Biochemist: The target is an MmcQ-like protein.

Target sequence: MNYEELKAYLLAKPFATLDFPFGDDVSVFKVKNKMFALVGTRNNVMMINLKCDPDEAAALCDIYSAITPGYHMDKKHWISLYFDGSVADSETMRLIDNSFNLVISKLSKKEQLSIRLLNHVT

Starting minibinder: QLEDSWAITYEQFIEFMQEMNYQYGQLRQAAEEAGDEEELENLKEQLEDYQRFAIEMFLDYLRRQQ

Co-folded model of the target and the binder:
Amino acid sequence: MNYEELKAYLLAKPFATLDFPFGDDVSVFKVKNKMFALVGTRNNVMMINLKCDPDEAAALCDIYSAITPGYHMDKKHWISLYFDGSVADSETMRLIDNSFNLVISKLSKKEQLSIRLLNHVT
Amino acid sequence: QLEDSWAITYEQFIEFMQEMNYQYGQLRQAAEEAGDEEELENLKEQLEDYQRFAIEMFLDYLRRQQ
Repeated sequence: MNYEELKAYLLAKPFATLDFPFGDDVSVFKVKNKMFALVGTRNNVMMINLKCDPDEAAALCDIYSAITPGYHMDKKHWISLYFDGSVADSETMRLIDNSFNLVISKLSKKEQLSIRLLNHVT
Repeated sequence: QLEDSWAITYEQFIEFMQEMNYQYGQLRQAAEEAGDEEELENLKEQLEDYQRFAIEMFLDYLRRQQ
């Protein structure tokens, strides 16, 4: 998966926005002002930070060398996934979906309703 | 050599933290006036994520200056 494909998948999420709070180097994807994905480059490899269930995060880090505790994030609740070819695109998409769903589950009831209504129309 | 994009300068760090304090200060005040404890907790978690991210990026910049 390349950056353009990744960006398109992330921005297809309801109310997803893209910001560059520190210039062009890190792409920050938000839903209702909460981060759900951060995309950057480390050691010339594209990588993504995603929110993750703590138990799954620990297991993924044991299973995949390309998945580590979240770089620059809370290590219990975030992972880093490196696009080195070792993680299937379907697994990456599942982890993106899980991150988005975890973030929206913490939104206010009004904000969650807005997301449901948008999904109904689209 | 810049092999990654995960570091910021002191000036970038300060500008980011000032903006976050302003935005979240306004949101927190509104949630307090509404008595919305769920929103206060959500805002605290959100701000902590942003603060940790910015602090780590600045510390990474300092480490690179060695």

Structural biologist: All the structures and binding effects we discuss are predicted by computation, not measured.

Biochemist: What do the replacements E3H, N42Y and D60P do together?

Structural biologist: They are predicted to impair binding relative to the start. Neither design has a reliable placement on the target, so contacts cannot explain it. Proline may disturb the binder's second helix, but its effect isn't isolated.

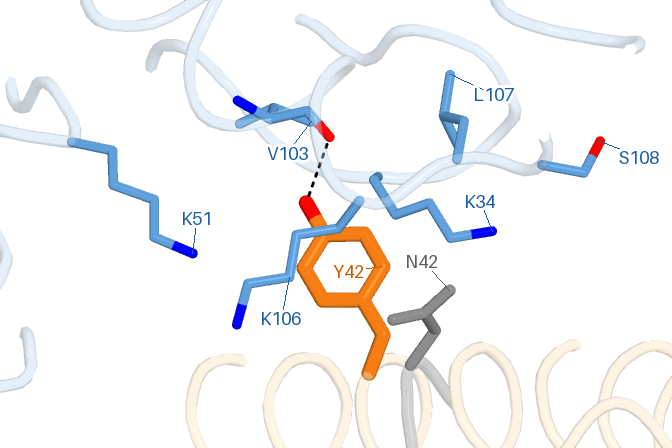
N42Y near target Lys34 and Lys106, with the old side chain gray, the new one orange and target residues blue. Throughout, dashed lines are the polar contacts of just the one model drawn; the discussion ignores those that don't recur across predictions.

Biochemist: What about E3L alone?

Structural biologist: Predicted binding is about the same. This binder loop position trades a charge for a hydrophobic side chain, and the pose remains uncertain.

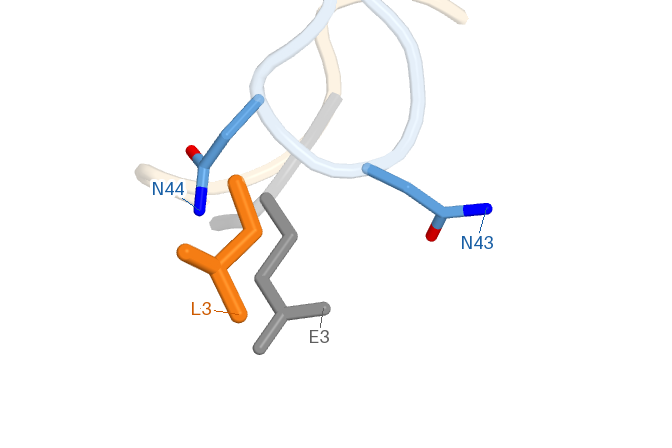
E3L with target Asn43 and Asn44.

Biochemist: And D4N with E56N?

Structural biologist: No real change is predicted. Neutralizing these acids, in the binder's opening loop and second helix, yields no trustworthy pose.

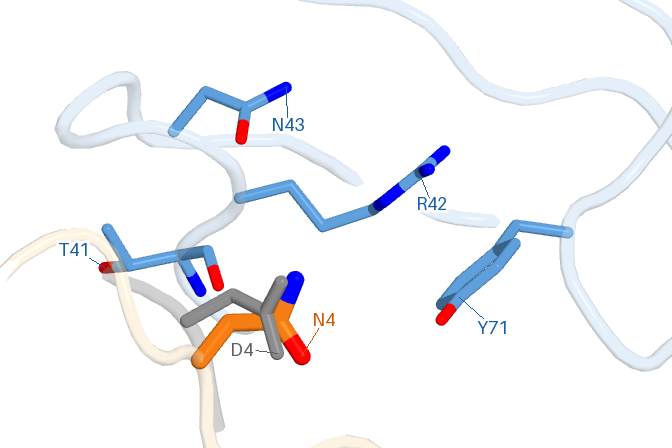
D4N with target Thr41, Arg42, Asn43 and Tyr71.

Biochemist: How does Y50N fare?

Structural biologist: It leaves modelled binding much as it is. The second helix loses an aromatic ring, the placement is still unresolved, and the start remains the best design so far.

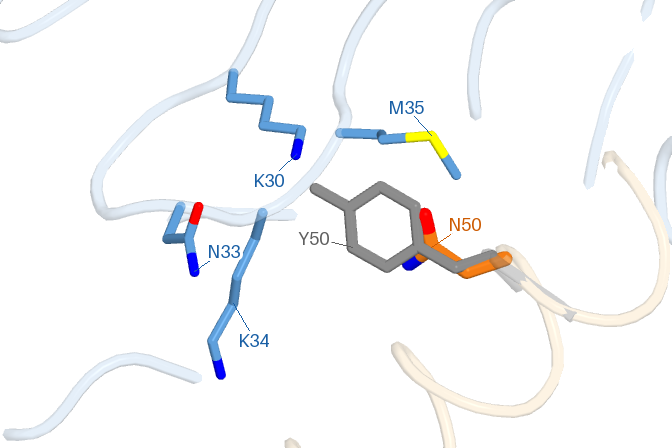
Y50N with target Lys30, Asn33, Lys34 and Met35.

Biochemist: What happens with F53I?

Structural biologist: This replacement is predicted to improve binding and is carried forward. A credible pose appears, with Ile53 of the binder's second helix against target Phe22, Met35 and Met73. The smaller, branched side chain may fit this hydrophobic patch better than a rigid ring.

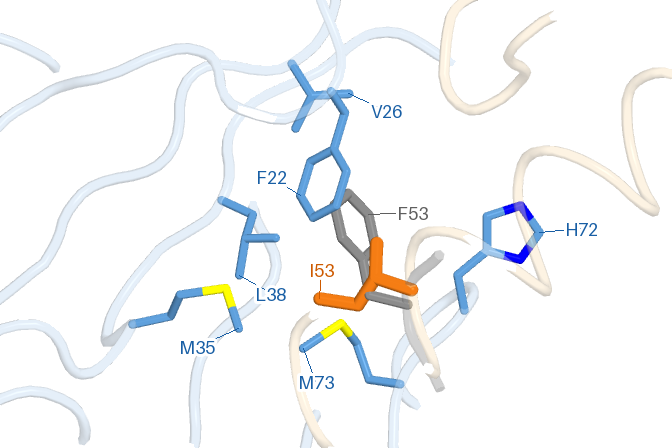
F53I with target Phe22, Met35 and Met73.

Biochemist: Suppose we add L2Y to that?

Structural biologist: Binding is expected to stay level, so it isn't kept. In the binder's loop, Leu2 only grazes target Asn44, whereas Tyr2 rests against target Tyr3 and Thr41 and hydrogen-bonds to the latter through its own backbone. The added contacts bring no evident benefit.

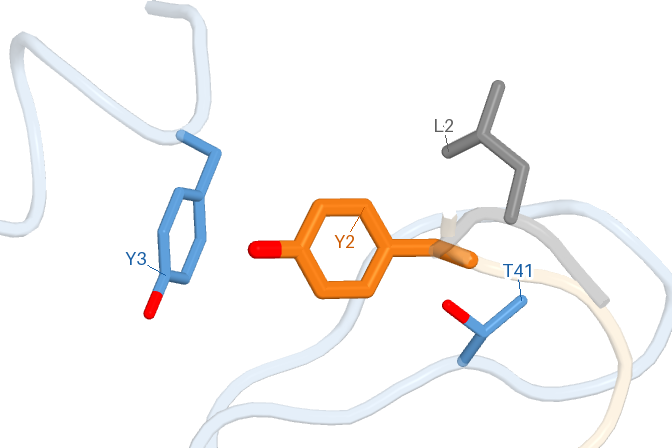
L2Y with target Tyr3 and Thr41.

Biochemist: What do D4N and E56N do now that the binder has Ile53?

Structural biologist: Here the pair is predicted to improve binding, and both stay. Binder Asn56 keeps the glutamate's contact with target His72 and adds a hydrogen bond to its backbone. Binder residue 4 gives up target Arg42, Asn43 and Asn44 for a glancing contact with Asp25. Other contacts shift too, so neither replacement gets sole credit. The pair's earlier lack of effect suggests that it needs an established pose to help.

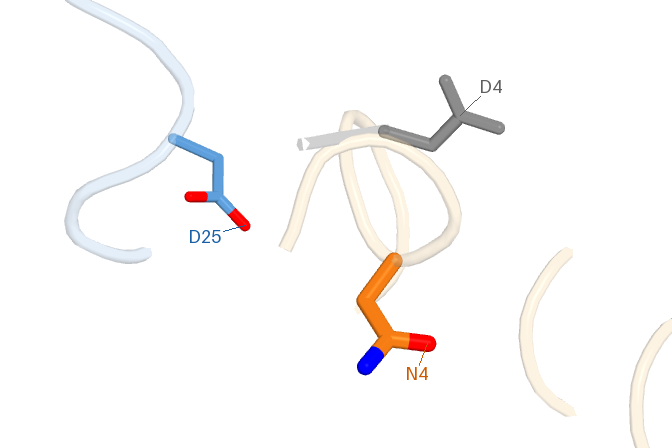
D4N near target Asp25, with the old binder laid onto the new pose.

Biochemist: How about W6Y, D49E and R52E?

Structural biologist: That mutant is predicted to impair binding severely. In the binder's loop, Tyr6 retains much of tryptophan's site and hydrogen-bonds to the backbone of target Leu38, but loses packing against Leu38 and Arg42. Binder Glu49 gains a hydrogen bond to target Trp78, while Glu52 loosens the arginine's contact with target Met73 and Asp74. The smaller ring may be the cost, though the effects are entangled.

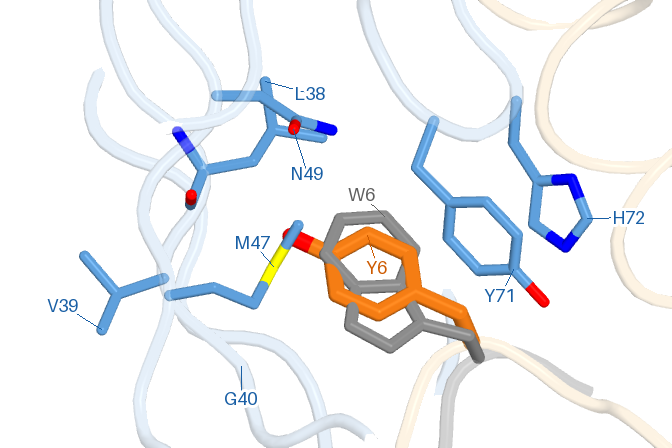
W6Y with target Leu38, Met47, Tyr71 and His72.

Biochemist: And S5T with Q46K?

Structural biologist: Predicted binding weakens, and the pose changes. Binder Ser5 hydrogen-bonds to the backbone of target Thr41, and binder Gln46 lies against target Lys34; neither new residue holds a lasting contact. Repulsion between the lysines could contribute.

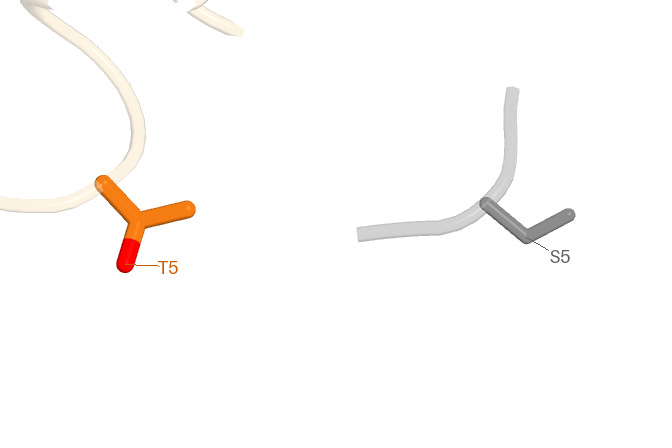
S5T, with the old binder laid onto the new pose and no target residue close enough to draw.

Biochemist: What does D60E do?

Structural biologist: It is predicted to improve binding, giving the best design so far. On the binder's second helix, Glu60 still lies against target His72 but lacks the aspartate's hydrogen bonds to Tyr71 and His72. The contacts don't explain the gain; glutamate's greater preference for helices might.

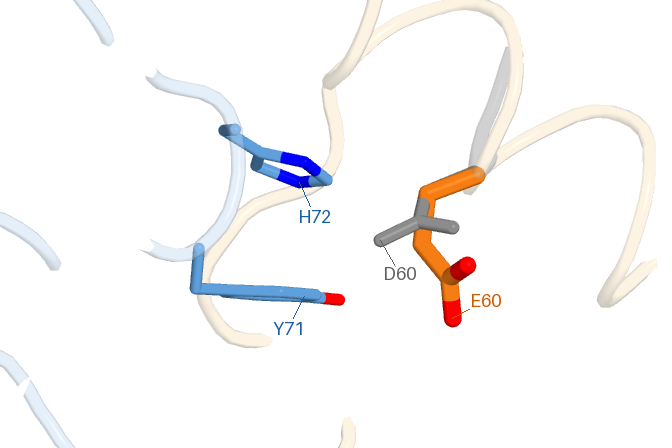
D60E with target Tyr71 and His72.

Biochemist: What about I8M, F16L and R52E together?

Structural biologist: The combination is predicted to improve binding, and all three are retained. Binder Met8, in the loop, settles against target Phe22, which isoleucine scarcely reaches. Leu16, in the first helix, keeps target Phe22 but loses Pro21. Binder Glu52 loses target Met73 and gains a hydrogen bond to the backbone of Asp74. Elsewhere, binder Glu45 forms a salt bridge with target Lys34. Flexible methionine may cover the target's ring better, but no replacement is tested alone.

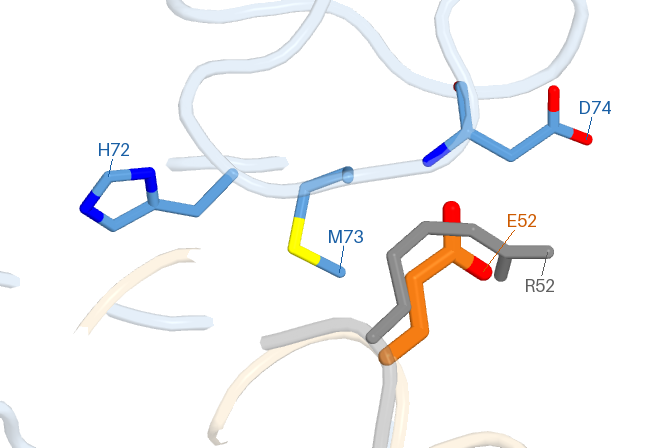
R52E with target His72, Met73 and Asp74.

Biochemist: From there, what do L2P, W6M and E38D give?

Structural biologist: They are predicted to impair binding. Unlike tryptophan, binder Met6 misses target Gly40 and makes no backbone hydrogen bond to Asp25. On the second helix, the shorter Asp38 still meets target Ser108 but loses the hydrogen bond to the backbone of Lys109. Binder Pro2 merely brushes target Thr41.

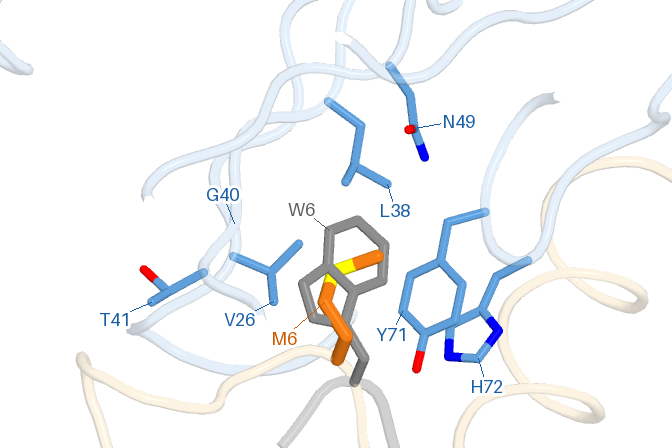
W6M with target Val26, Leu38, Gly40 and His72.

Biochemist: And just L2P and W6M?

Structural biologist: A large loss of binding is predicted against the best design so far. Binder residue 2 has no stable contact before or after, while Met6 loses target Asp25, Val26 and Gly40. A thin chain probably cannot fill the space of tryptophan's broad ring. This mutant fares worse than the version with E38D, so that replacement isn't harmful in every setting.

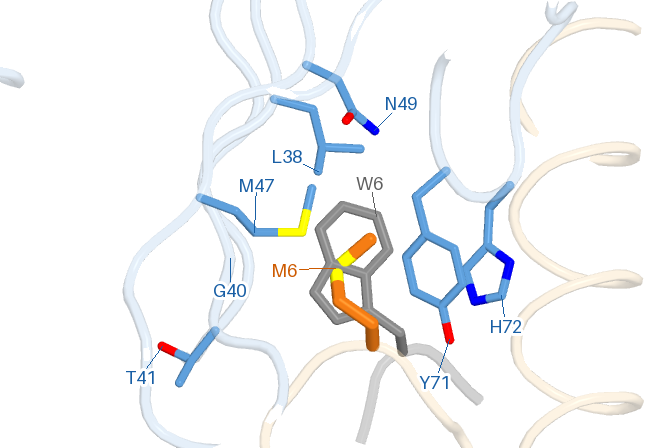
W6M with target Leu38, Met47, Tyr71 and His72.

Biochemist: What if W6M comes with T9P and E45D?

Structural biologist: This too is predicted to impair binding. Binder Met6 loses target Asp25, Gly40 and Met47, and binder Asp45 drops the salt bridge to target Lys34, perhaps for lack of reach. Loop residue 9 has no persistent contact either way. The hydrogen bond from binder Tyr50 to target Lys30 also disappears.

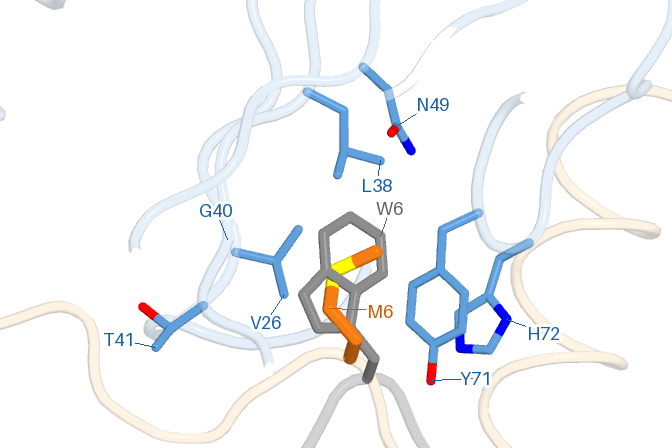
W6M with target Val26, Gly40, Tyr71 and His72.

Biochemist: How does N42M compare?

Structural biologist: Computed binding hardly moves, so the binder keeps Asn42. That second-helix residue skims target Lys34, Lys106, Ser108 and Glu111. Methionine leans on target Leu107 and Glu111, and binder Asp49 gains a salt bridge to target Lys34, without a net advantage.

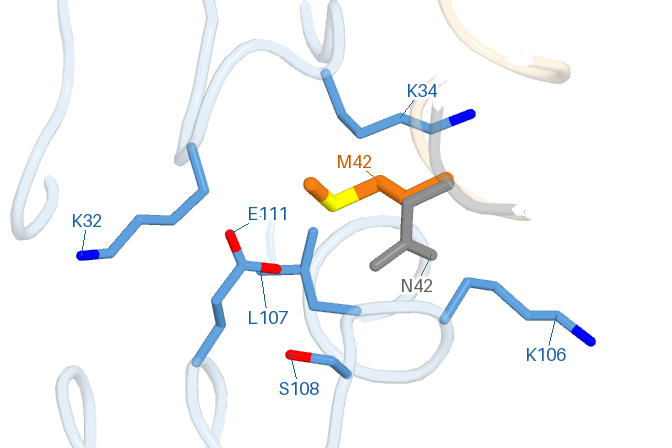
N42M with target Lys34, Leu107 and Glu111.

Biochemist: What about W6M, Y10E and E38D?

Structural biologist: Together they are predicted to impair binding. Binder Met6 again loses target Asp25 and Gly40, and binder Asp38 lets go of target Ser108 and Lys109. Position 10, in the first helix, has no regular partner in either form. Lost packing is a plausible cause.

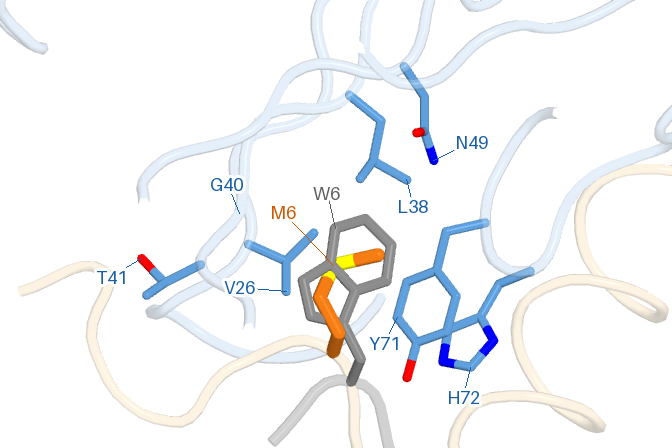
W6M with target Val26, Leu38, Gly40 and Tyr71.

Biochemist: And N4D, N42D and E52K?

Structural biologist: The prediction is weaker binding. Binder Asp42 gains a salt bridge to target Lys34, but binder Glu45 loses its own, so one may simply displace the other. Binder Lys52 lies against target Met73 and Asp74 without the glutamate's hydrogen bond, and binder residue 4 loses its faint contact with target Asp25.

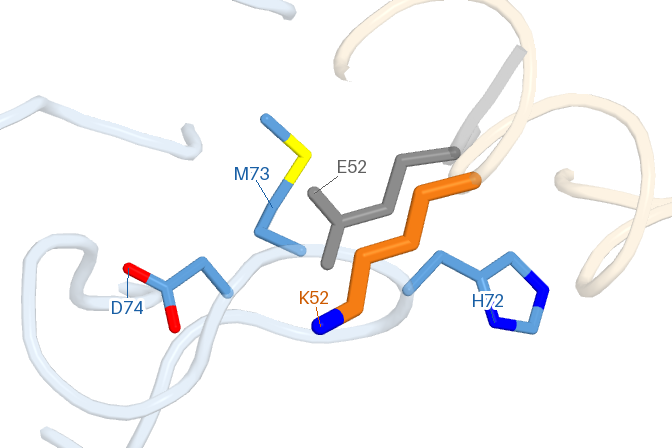
E52K with target His72, Met73 and Asp74.

Biochemist: What comes of E38D with R64E?

Structural biologist: The pair is predicted to impair binding. Binder Asp38 loses target Ser108 and Lys109, and Glu64, late in the second helix, lacks the arginine's light touch on target Tyr71. Binder Glu60 also leaves target His72. Either replacement could be responsible.

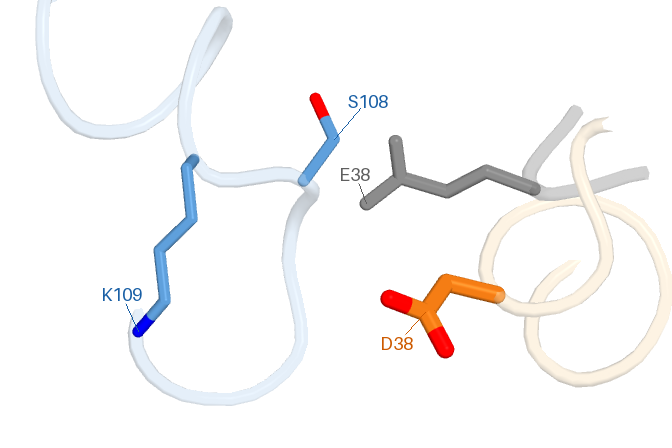
E38D with target Ser108 and Lys109.

Biochemist: How do W6L, I14L and E38D fare?

Structural biologist: They are predicted to impair binding greatly. Binder Leu6 keeps its backbone hydrogen bond to target His72, but loses the one to Asp25 and the packing against Leu38 and His72. Binder Asp38 hardly reaches target Ser108, and position 14, in the first helix, makes no sustained contact either way. Hydrophobicity alone seems insufficient at position 6.

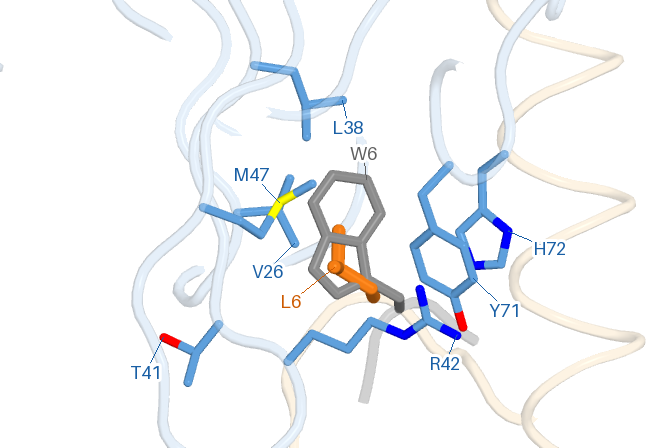
W6L with target Val26, Leu38, Met47 and His72.

Biochemist: Which design is best overall?

Structural biologist: The one carrying D4N, I8M, F16L, R52E, F53I, E56N and D60E. It has a confidently modelled interface and is predicted to bind far better than the start.

Final sequence: QLENSWAMTYEQFIELMQEMNYQYGQLRQAAEEAGDEEELENLKEQLEDYQEIAINMFLEYLRRQQ

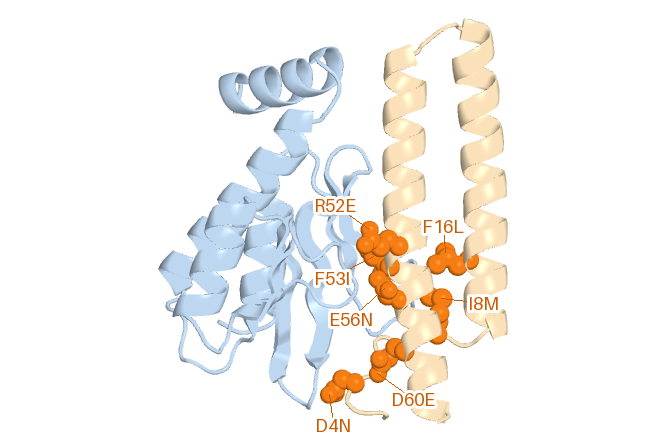
The final complex, with the target pale blue, the binder pale orange and side chains that differ from the start as orange spheres.

Biochemist: So what does this target want from a binder?

Structural biologist: The predictions favor hydrophobic cover for target Phe22, Met35 and Met73, most clearly from isoleucine at binder position 53. Binder Met8, Leu16, Tyr50 and Met57 join it around target Phe22. They also favor tryptophan at binder position 6, spanning target Val26, Leu38, Gly40, Met47, Tyr71 and His72. Every mutant with a smaller residue there fares worse, though each carries other replacements.

Around that core, the favored binder residues are polar: Asn56 and Glu52 bond to the backbone of target His72 and Asp74, respectively, while Glu60 meets target His72, Glu45 pairs with target Lys34, and Glu38 reaches target Ser108 and Lys109. The predictions argue against shrinking binder Trp6 and, less firmly, against shortening those glutamates, placing lysine beside target Lys34 or putting proline in the second helix. Extra contacts from binder positions 2 and 42 offer no predicted gain by themselves.